Interviewer: How does a nanobody grip a site where greasy side chains lie among polar groups and exposed backbone? It must cover the former without stranding the latter away from water. Our target is a GFA family protein from Streptococcus.

Target sequence: MIKGSCLCGKVTYEVTELISPIVFCHCSFCRKASSTAFSANALVDLASFQLLSGQEALVIYESSPRKIRHYCKQCHSQLYHTKADMPGQLTLKLGTIDRCDQDLGKLERKHIHDEQTVPWLYSSKINI

Starting nanobody: QVQLQESGGGLVQAGGSLRLSCTTSGKTFLLLILSWFRQAPGEEREFVGAIRIHDGTTYYADSVKGRFTISRDNAKNTFYLQMNSLKTEDTAVYYCAASYGLDGVDRPESYNYWGQGTQVTVSS

In silico complex, binder last:
Amino acid sequence: MIKGSCLCGKVTYEVTELISPIVFCHCSFCRKASSTAFSANALVDLASFQLLSGQEALVIYESSPRKIRHYCKQCHSQLYHTKADMPGQLTLKLGTIDRCDQDLGKLERKHIHDEQTVPWLYSSKINI
Amino acid sequence: QVQLQESGGGLVQAGGSLRLSCTTSGKTFLLLILSWFRQAPGEEREFVGAIRIHDGTTYYADSVKGRFTISRDNAKNTFYLQMNSLKTEDTAVYYCAASYGLDGVDRPESYNYWGQGTQVTVSS
């Protein structure tokens, strides 16, 4: 069982498990949508996903054709995105997880869009 | 999954009014657009109007503008079609529909979930 929420706690959810590798996406859309060096995402089965509270606080942004990001309107946390061509699934934003019974250490990790990795993410040999 | 249930259809005199209801249930957090369509015997399904859930923006077919109004009640997971100044050509089976996409609000193929339909008959 996985439970999560937005920053302000208004939107809460639960889901059975992650059903994909953990994906680190370096594309500029994901970086800007999360305000991070890369986003951390995984698929969940829509049938096992329940929104426990805060549906009225959800707002959307279509960041590319047929890809819709869902946010809390109060604190602006991105909870998940949906794609029109993947109707039985959500892409969960893993930073929203509060509790996880699944052993995520056993999941495969993938980096995608590595050509867009920010140049400051990994330290190079740097004098002080 | 989402389920839709229409109610409020019936027989009404021309010039009269009728309000249809559509109750949504299930994973309603998926929904972005709610709409009404209608179908007369032997005809294609016709767009009537739609509402965007998150900002309340409404769309209407030219044939119903100024006569029909869409509204919703978030607390009851219900949206409505208020039909005023009804004409005999408004006679049809009315369907509510819902989409988790934003494209093609006036196209039936853009909608993922449909109700069973409710008959509206406008007599002269």

Designer: Every structure and binding effect described here is a computational prediction, not a measurement. Numbering runs sequentially along each chain, without an antibody scheme. The binder's CDR1 loop lies against target L46, F49 and their neighbours, CDR2 meets target I60, and CDR3 spans target I60, E62, I68 and P87. Each candidate is compared with the template, the best design so far.

Interviewer: Might the F29L, H54Y candidate be expected to bind more poorly?

Designer: Yes, far poorer binding is expected. Binder F29 sits among target F49, L51, Q55 and Y80, while binder H54 rests on target I60. The candidate has no reliable placement. Leucine may underfill the aromatic site, but either edit could be responsible.

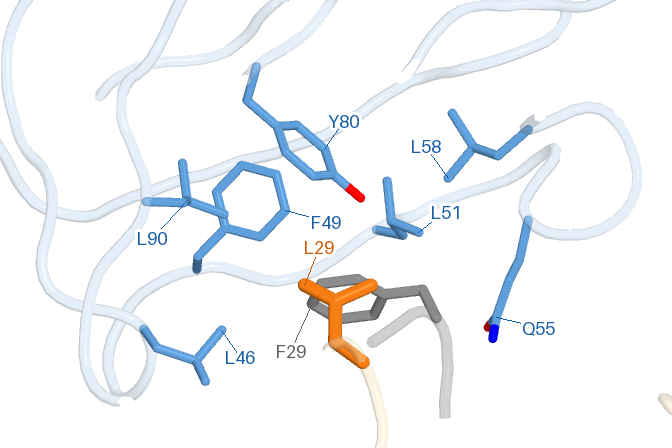
F29L beside target F49, L51 and Y80, with the old side chain gray, the new one orange and target residues blue. Dashes in these pictures mark polar contacts in a single prediction; the text counts only contacts that most of the models share.

Interviewer: Does F29R with L102H bind less well than the template?

Designer: Yes, far less well, by prediction. Binder L102 normally lies across target I60, E62 and I68. Both edits put polar groups against largely nonpolar surfaces, which may explain why no convincing complex emerges.

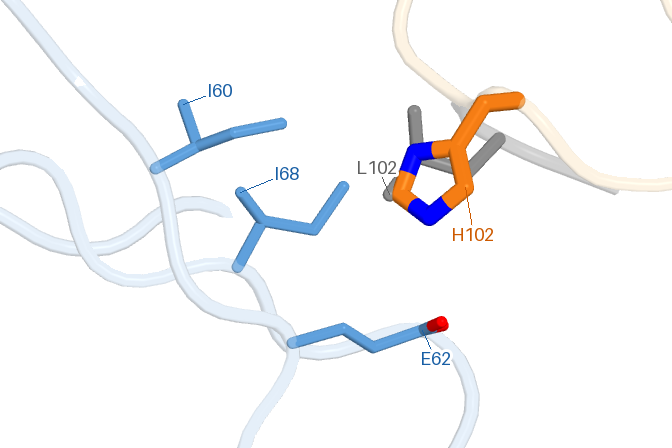
L102H, overlaid on the template's pose, near target I60, E62 and I68.

Interviewer: Is K27Y with T28H a stronger binder?

Designer: No, it is predicted to be much weaker. Binder K27 touches target L46 and A47 and hydrogen-bonds to the backbone of L46 and F49, while binder T28 bonds to target Q55. Bulky rings may not reproduce that geometry, though their placement is uncertain.

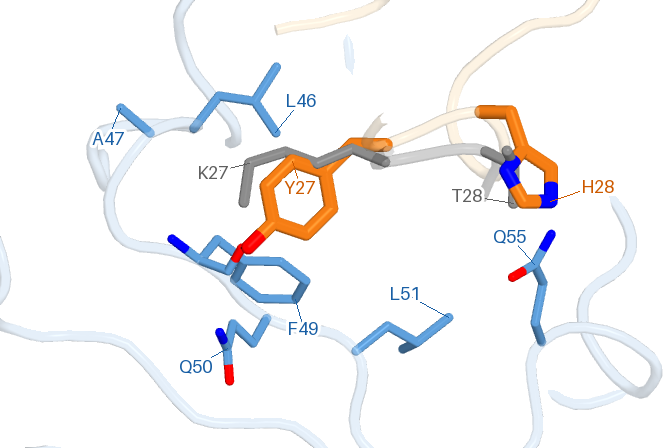
K27Y and T28H near target L46, A47, F49 and Q55.

Interviewer: Does L30Y weaken or strengthen the association?

Designer: It weakens the predicted association. Binder L30 leans on target L46. The tyrosine's contacts are unresolved, but it may be too large for that space.

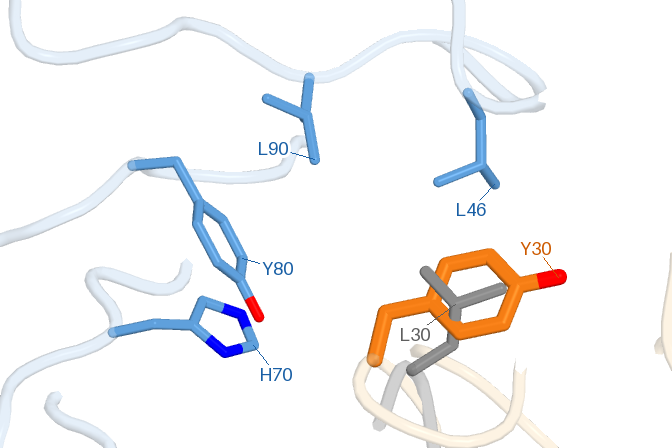
L30Y near target L46, Y80 and L90.

Interviewer: Rate L102G: helps, hurts, or neutral?

Designer: It hurts predicted binding, leaving no dependable pose. Glycine removes the side chain covering target I60, E62 and I68, and may also loosen CDR3.

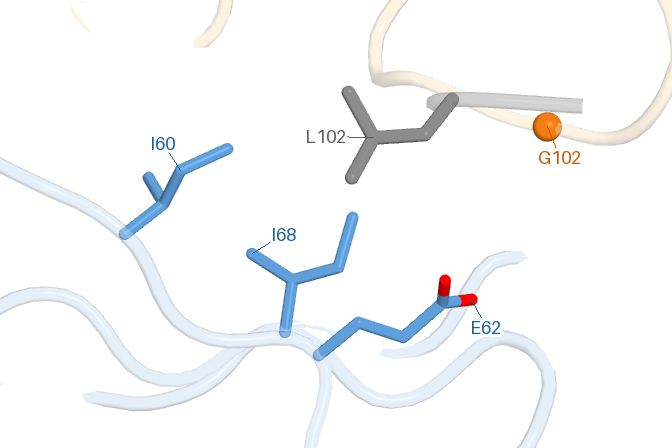
L102G, overlaid on the template's pose, beside target I60, E62 and I68.

Interviewer: Might L30V with Y100F be expected to bind more poorly?

Designer: No, it should bind better, and it becomes the template. Valine keeps the contact with target L46. Phenylalanine, lacking tyrosine's hydroxyl, touches target A84 as well as P87. Binder D103 also no longer sits close to the like-charged target E62. Better packing or less repulsion could contribute, and neither edit can be credited alone.

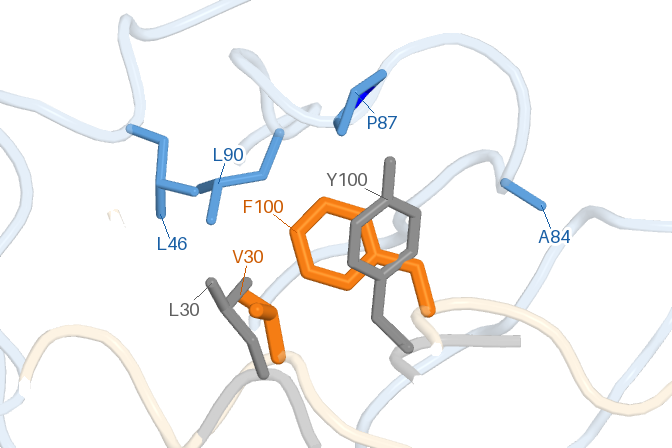
L30V and Y100F with target L46, A84 and P87.

Interviewer: Does K27Y alone bind less well than this template?

Designer: Yes, the predicted loss is large, even with binder T28 intact. Lysine's slender chain lies along target L46 and A47 and bonds to the backbone of F49. Tyrosine finds no settled position and probably cannot do both jobs.

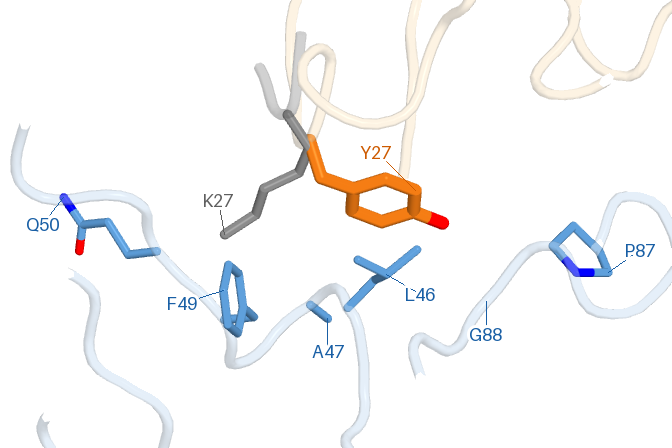
K27Y beside target L46, A47, F49 and Q50.

Interviewer: Is K27R with F100T a stronger binder?

Designer: No, it is computed to be weaker, with an uncertain pose. Arginine keeps the charge, but its broad tip may fit the backbone at target F49 poorly. Threonine also gives up the ring against target A84 and P87, so the cause is ambiguous.

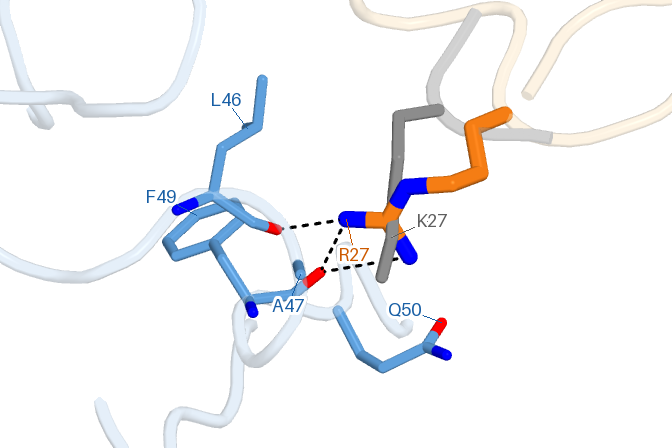
K27R near target L46, A47 and F49.

Interviewer: Does D103W weaken or strengthen the association?

Designer: It greatly weakens the modelled association. Binder D103 only grazes target R66, and the candidate cannot be placed reliably, so the contacts don't explain this. Tryptophan might crowd the interface or reshape the loop.

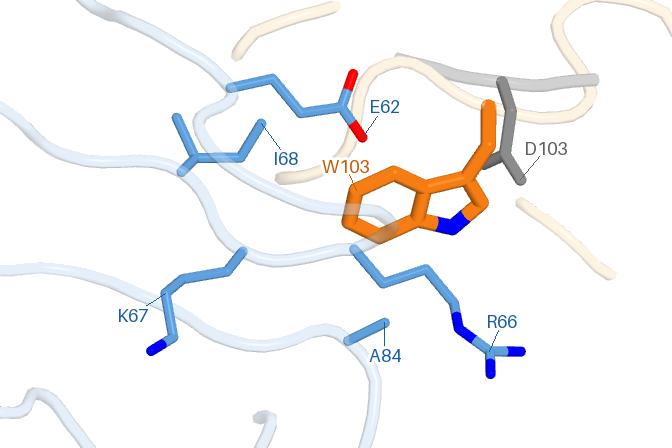
D103W near target E62, R66 and I68.

Interviewer: How does K27M rate: helpful, harmful, or neutral?

Designer: Very harmful to predicted binding, with no trustworthy pose. Methionine resembles lysine's flexible stem but cannot donate a side-chain hydrogen bond to target F49's backbone. That suggests greasy contact with target L46 and A47 is insufficient.

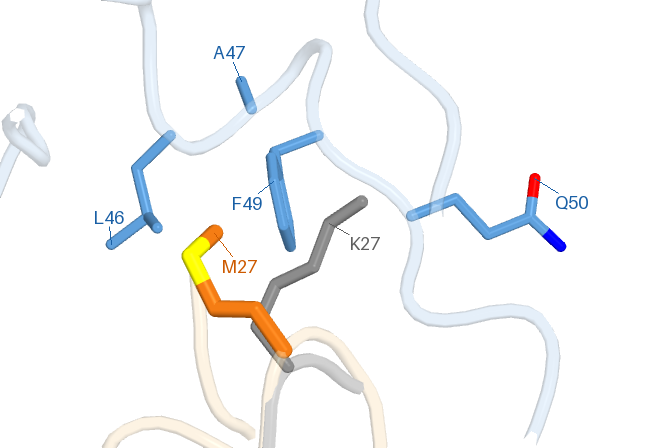
K27M beside target L46, A47 and F49.

Interviewer: Might F29R alone be expected to bind more poorly?

Designer: Yes, much poorer binding is expected. In this template the ring nestles among target L46, F49, L51, Q55 and Y80. Arginine's position is unclear, but burying a charge there is probably costly.

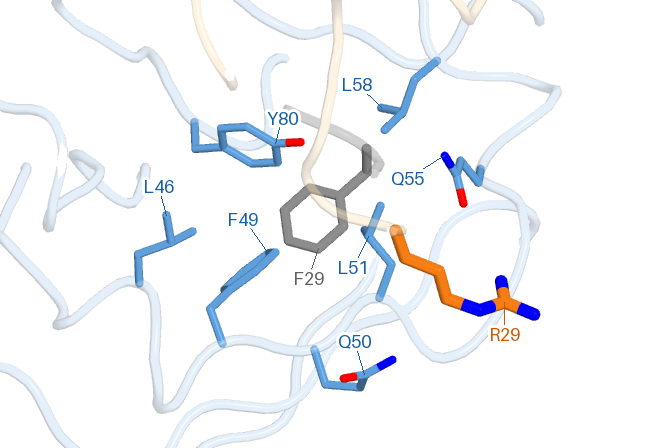
F29R among target L46, F49, L51 and Y80.

Interviewer: Does F29L with H54M bind less well?

Designer: Yes, it should bind far less well, and no clear pose emerges. Methionine replaces the histidine on target I60, and leucine replaces the ring beside target F49 and Y80. Two poor candidates now share F29L, which casts suspicion on it, although both also alter binder H54.

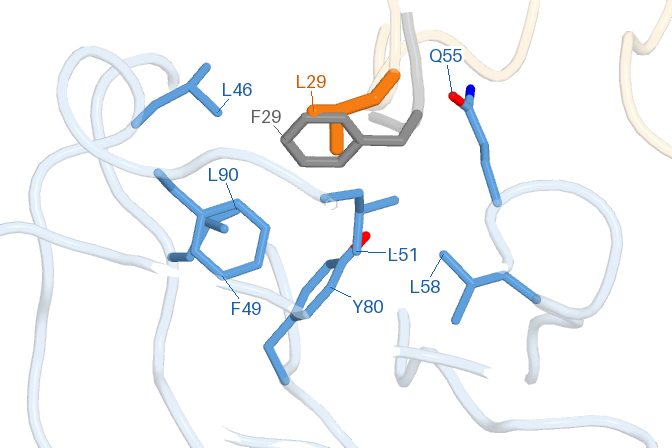
F29L among target F49, L51, Q55 and Y80.

Interviewer: Is F100T with N112Q a stronger binder?

Designer: No, it is predicted to be about equivalent, so the template stays. Threonine only brushes target I68, A84 and P87, and glutamine, like asparagine, hardly reaches target A84. Binder D103 again approaches target E62. The ring at binder position 100 looks dispensable, which points toward K27R in the earlier pairing.

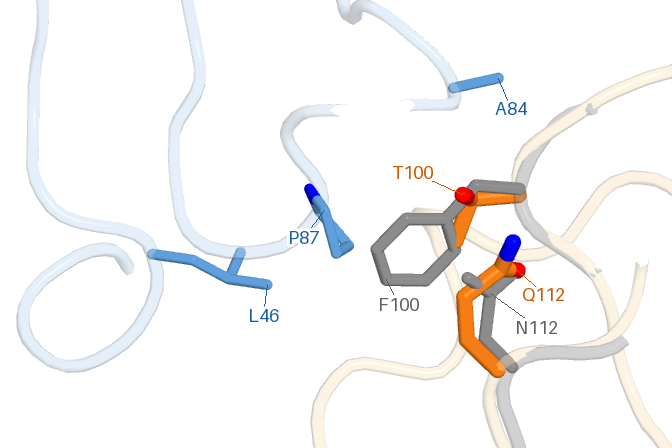
F100T and N112Q near target A84 and P87.

Interviewer: Does T28N with L102N weaken or strengthen the association?

Designer: It sharply weakens it in the prediction, leaving the arrangement uncertain. One asparagine may disturb the hydrogen bond to target Q55. The other offers a polar amide where leucine covers target I60 and I68. Either could matter.

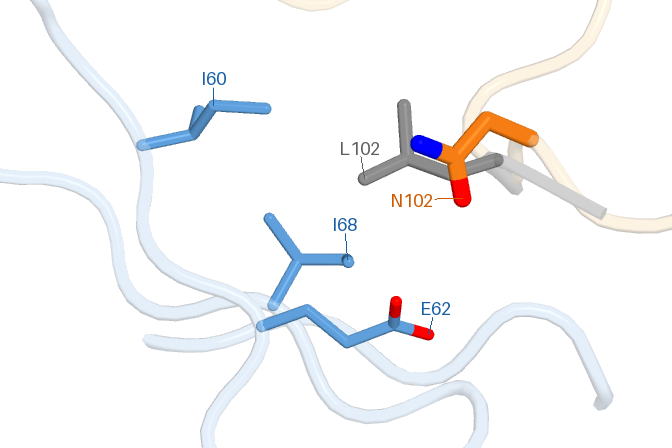
L102N, overlaid on the template's pose, with target I60, E62 and I68.

Interviewer: Rate D55E with N112H: helps, hurts, or neutral?

Designer: It helps predicted binding, and both edits enter the template. Histidine hydrogen-bonds to the backbone of target A84, which asparagine only skims. Binder residue 55 has no consistent target contact before or after. The new bond is a plausible but unisolated cause, and the gain comes despite binder D103 nearing target E62.

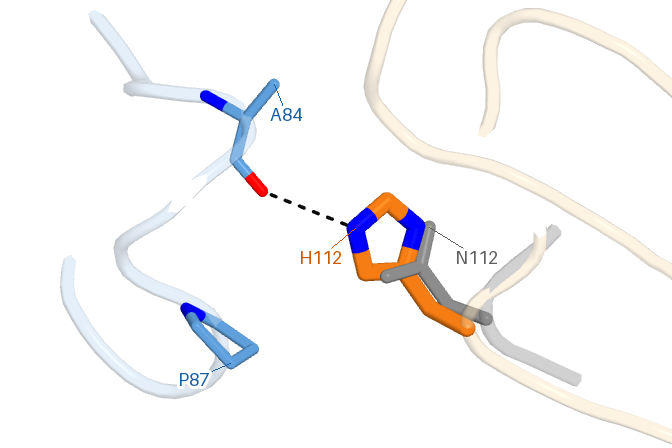
N112H beside target A84 and P87.

Interviewer: Might F29H with H112S be expected to bind more poorly?

Designer: Yes, poorer binding is expected. Binder H29 still meets target F49, L51 and Q55 and hydrogen-bonds to Y80, but loses L46. Serine loses the backbone bond to target A84. The added polar contact apparently does not repay those losses.

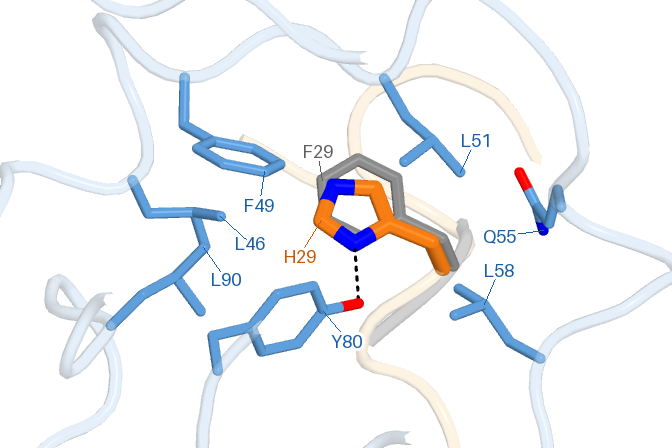
F29H among target F49, L51, Q55 and Y80.

Interviewer: Does K27E with G101R bind less well?

Designer: Yes, far weaker binding is predicted, without a credible pose. Binder K27 here bonds to target Q50 as well as F49's backbone, and glutamate reverses the charge and removes the donor. Arginine also adds bulk where binder G101 just skirts target I68 and A84. Both may contribute.

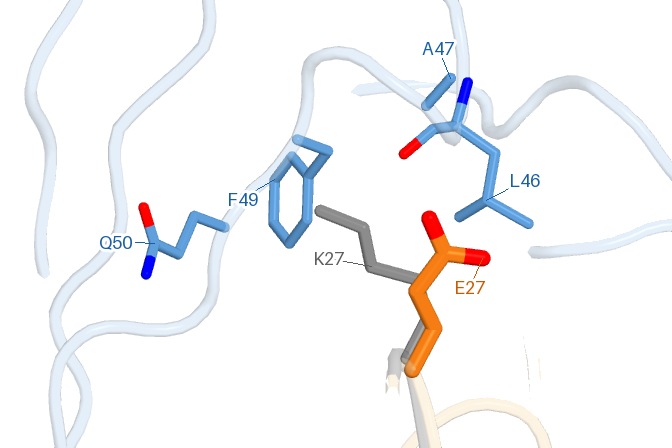
K27E near target L46, A47, F49 and Q50.

Interviewer: Is F100V a stronger binder than the template?

Designer: Yes, it is predicted to be stronger and is carried forward. Valine keeps target P87 but gives up the ring's contacts with A84 and M86, while binder H112 gains contact with target P87. A compact nonpolar residue may let that histidine settle closer.

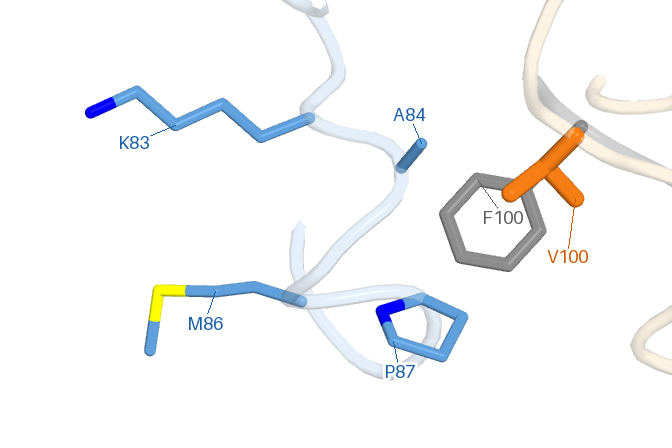
F100V beside target A84, M86 and P87.

Interviewer: Which candidate is best overall?

Designer: That one, carrying L30V, D55E, Y100V and N112H relative to the start. It is predicted to bind far better than the starting nanobody, with moderate confidence in the modelled interface.

Final sequence: QVQLQESGGGLVQAGGSLRLSCTTSGKTFVLLILSWFRQAPGEEREFVGAIRIHEGTTYYADSVKGRFTISRDNAKNTFYLQMNSLKTEDTAVYYCAASVGLDGVDRPESYHYWGQGTQVTVSS

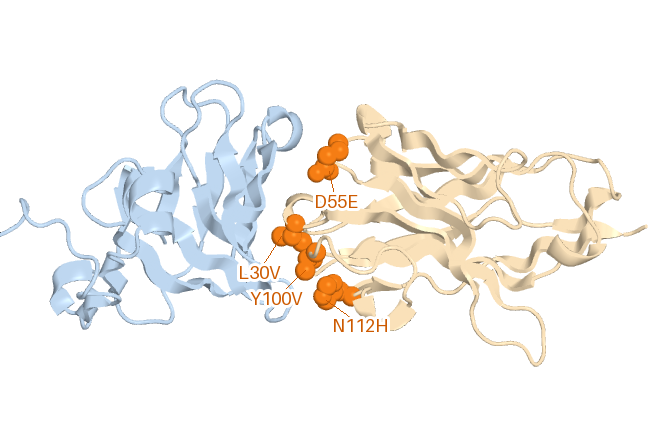
The final complex, with the target pale blue, the binder pale orange and side chains that differ from the start as orange spheres.

Interviewer: What does this target want from a binder?

Designer: In CDR1, the predictions favor lysine at 27, bonding to target backbone, and phenylalanine at 29, filling the patch around target F49, L51 and Y80. Beside them, the favored design has threonine at 28 for target Q55 and a small aliphatic residue at 30 for target L46. Binder L32 and L102 cover target I60 and I68, with binder H54 alongside. Near target A84 and P87, the predictions favor compact valine at binder position 100 together with a hydrogen-bonding histidine at 112.

They argue against replacing binder K27 or F29, putting large rings at 30 or 103, and stripping away the nonpolar side chain at 102.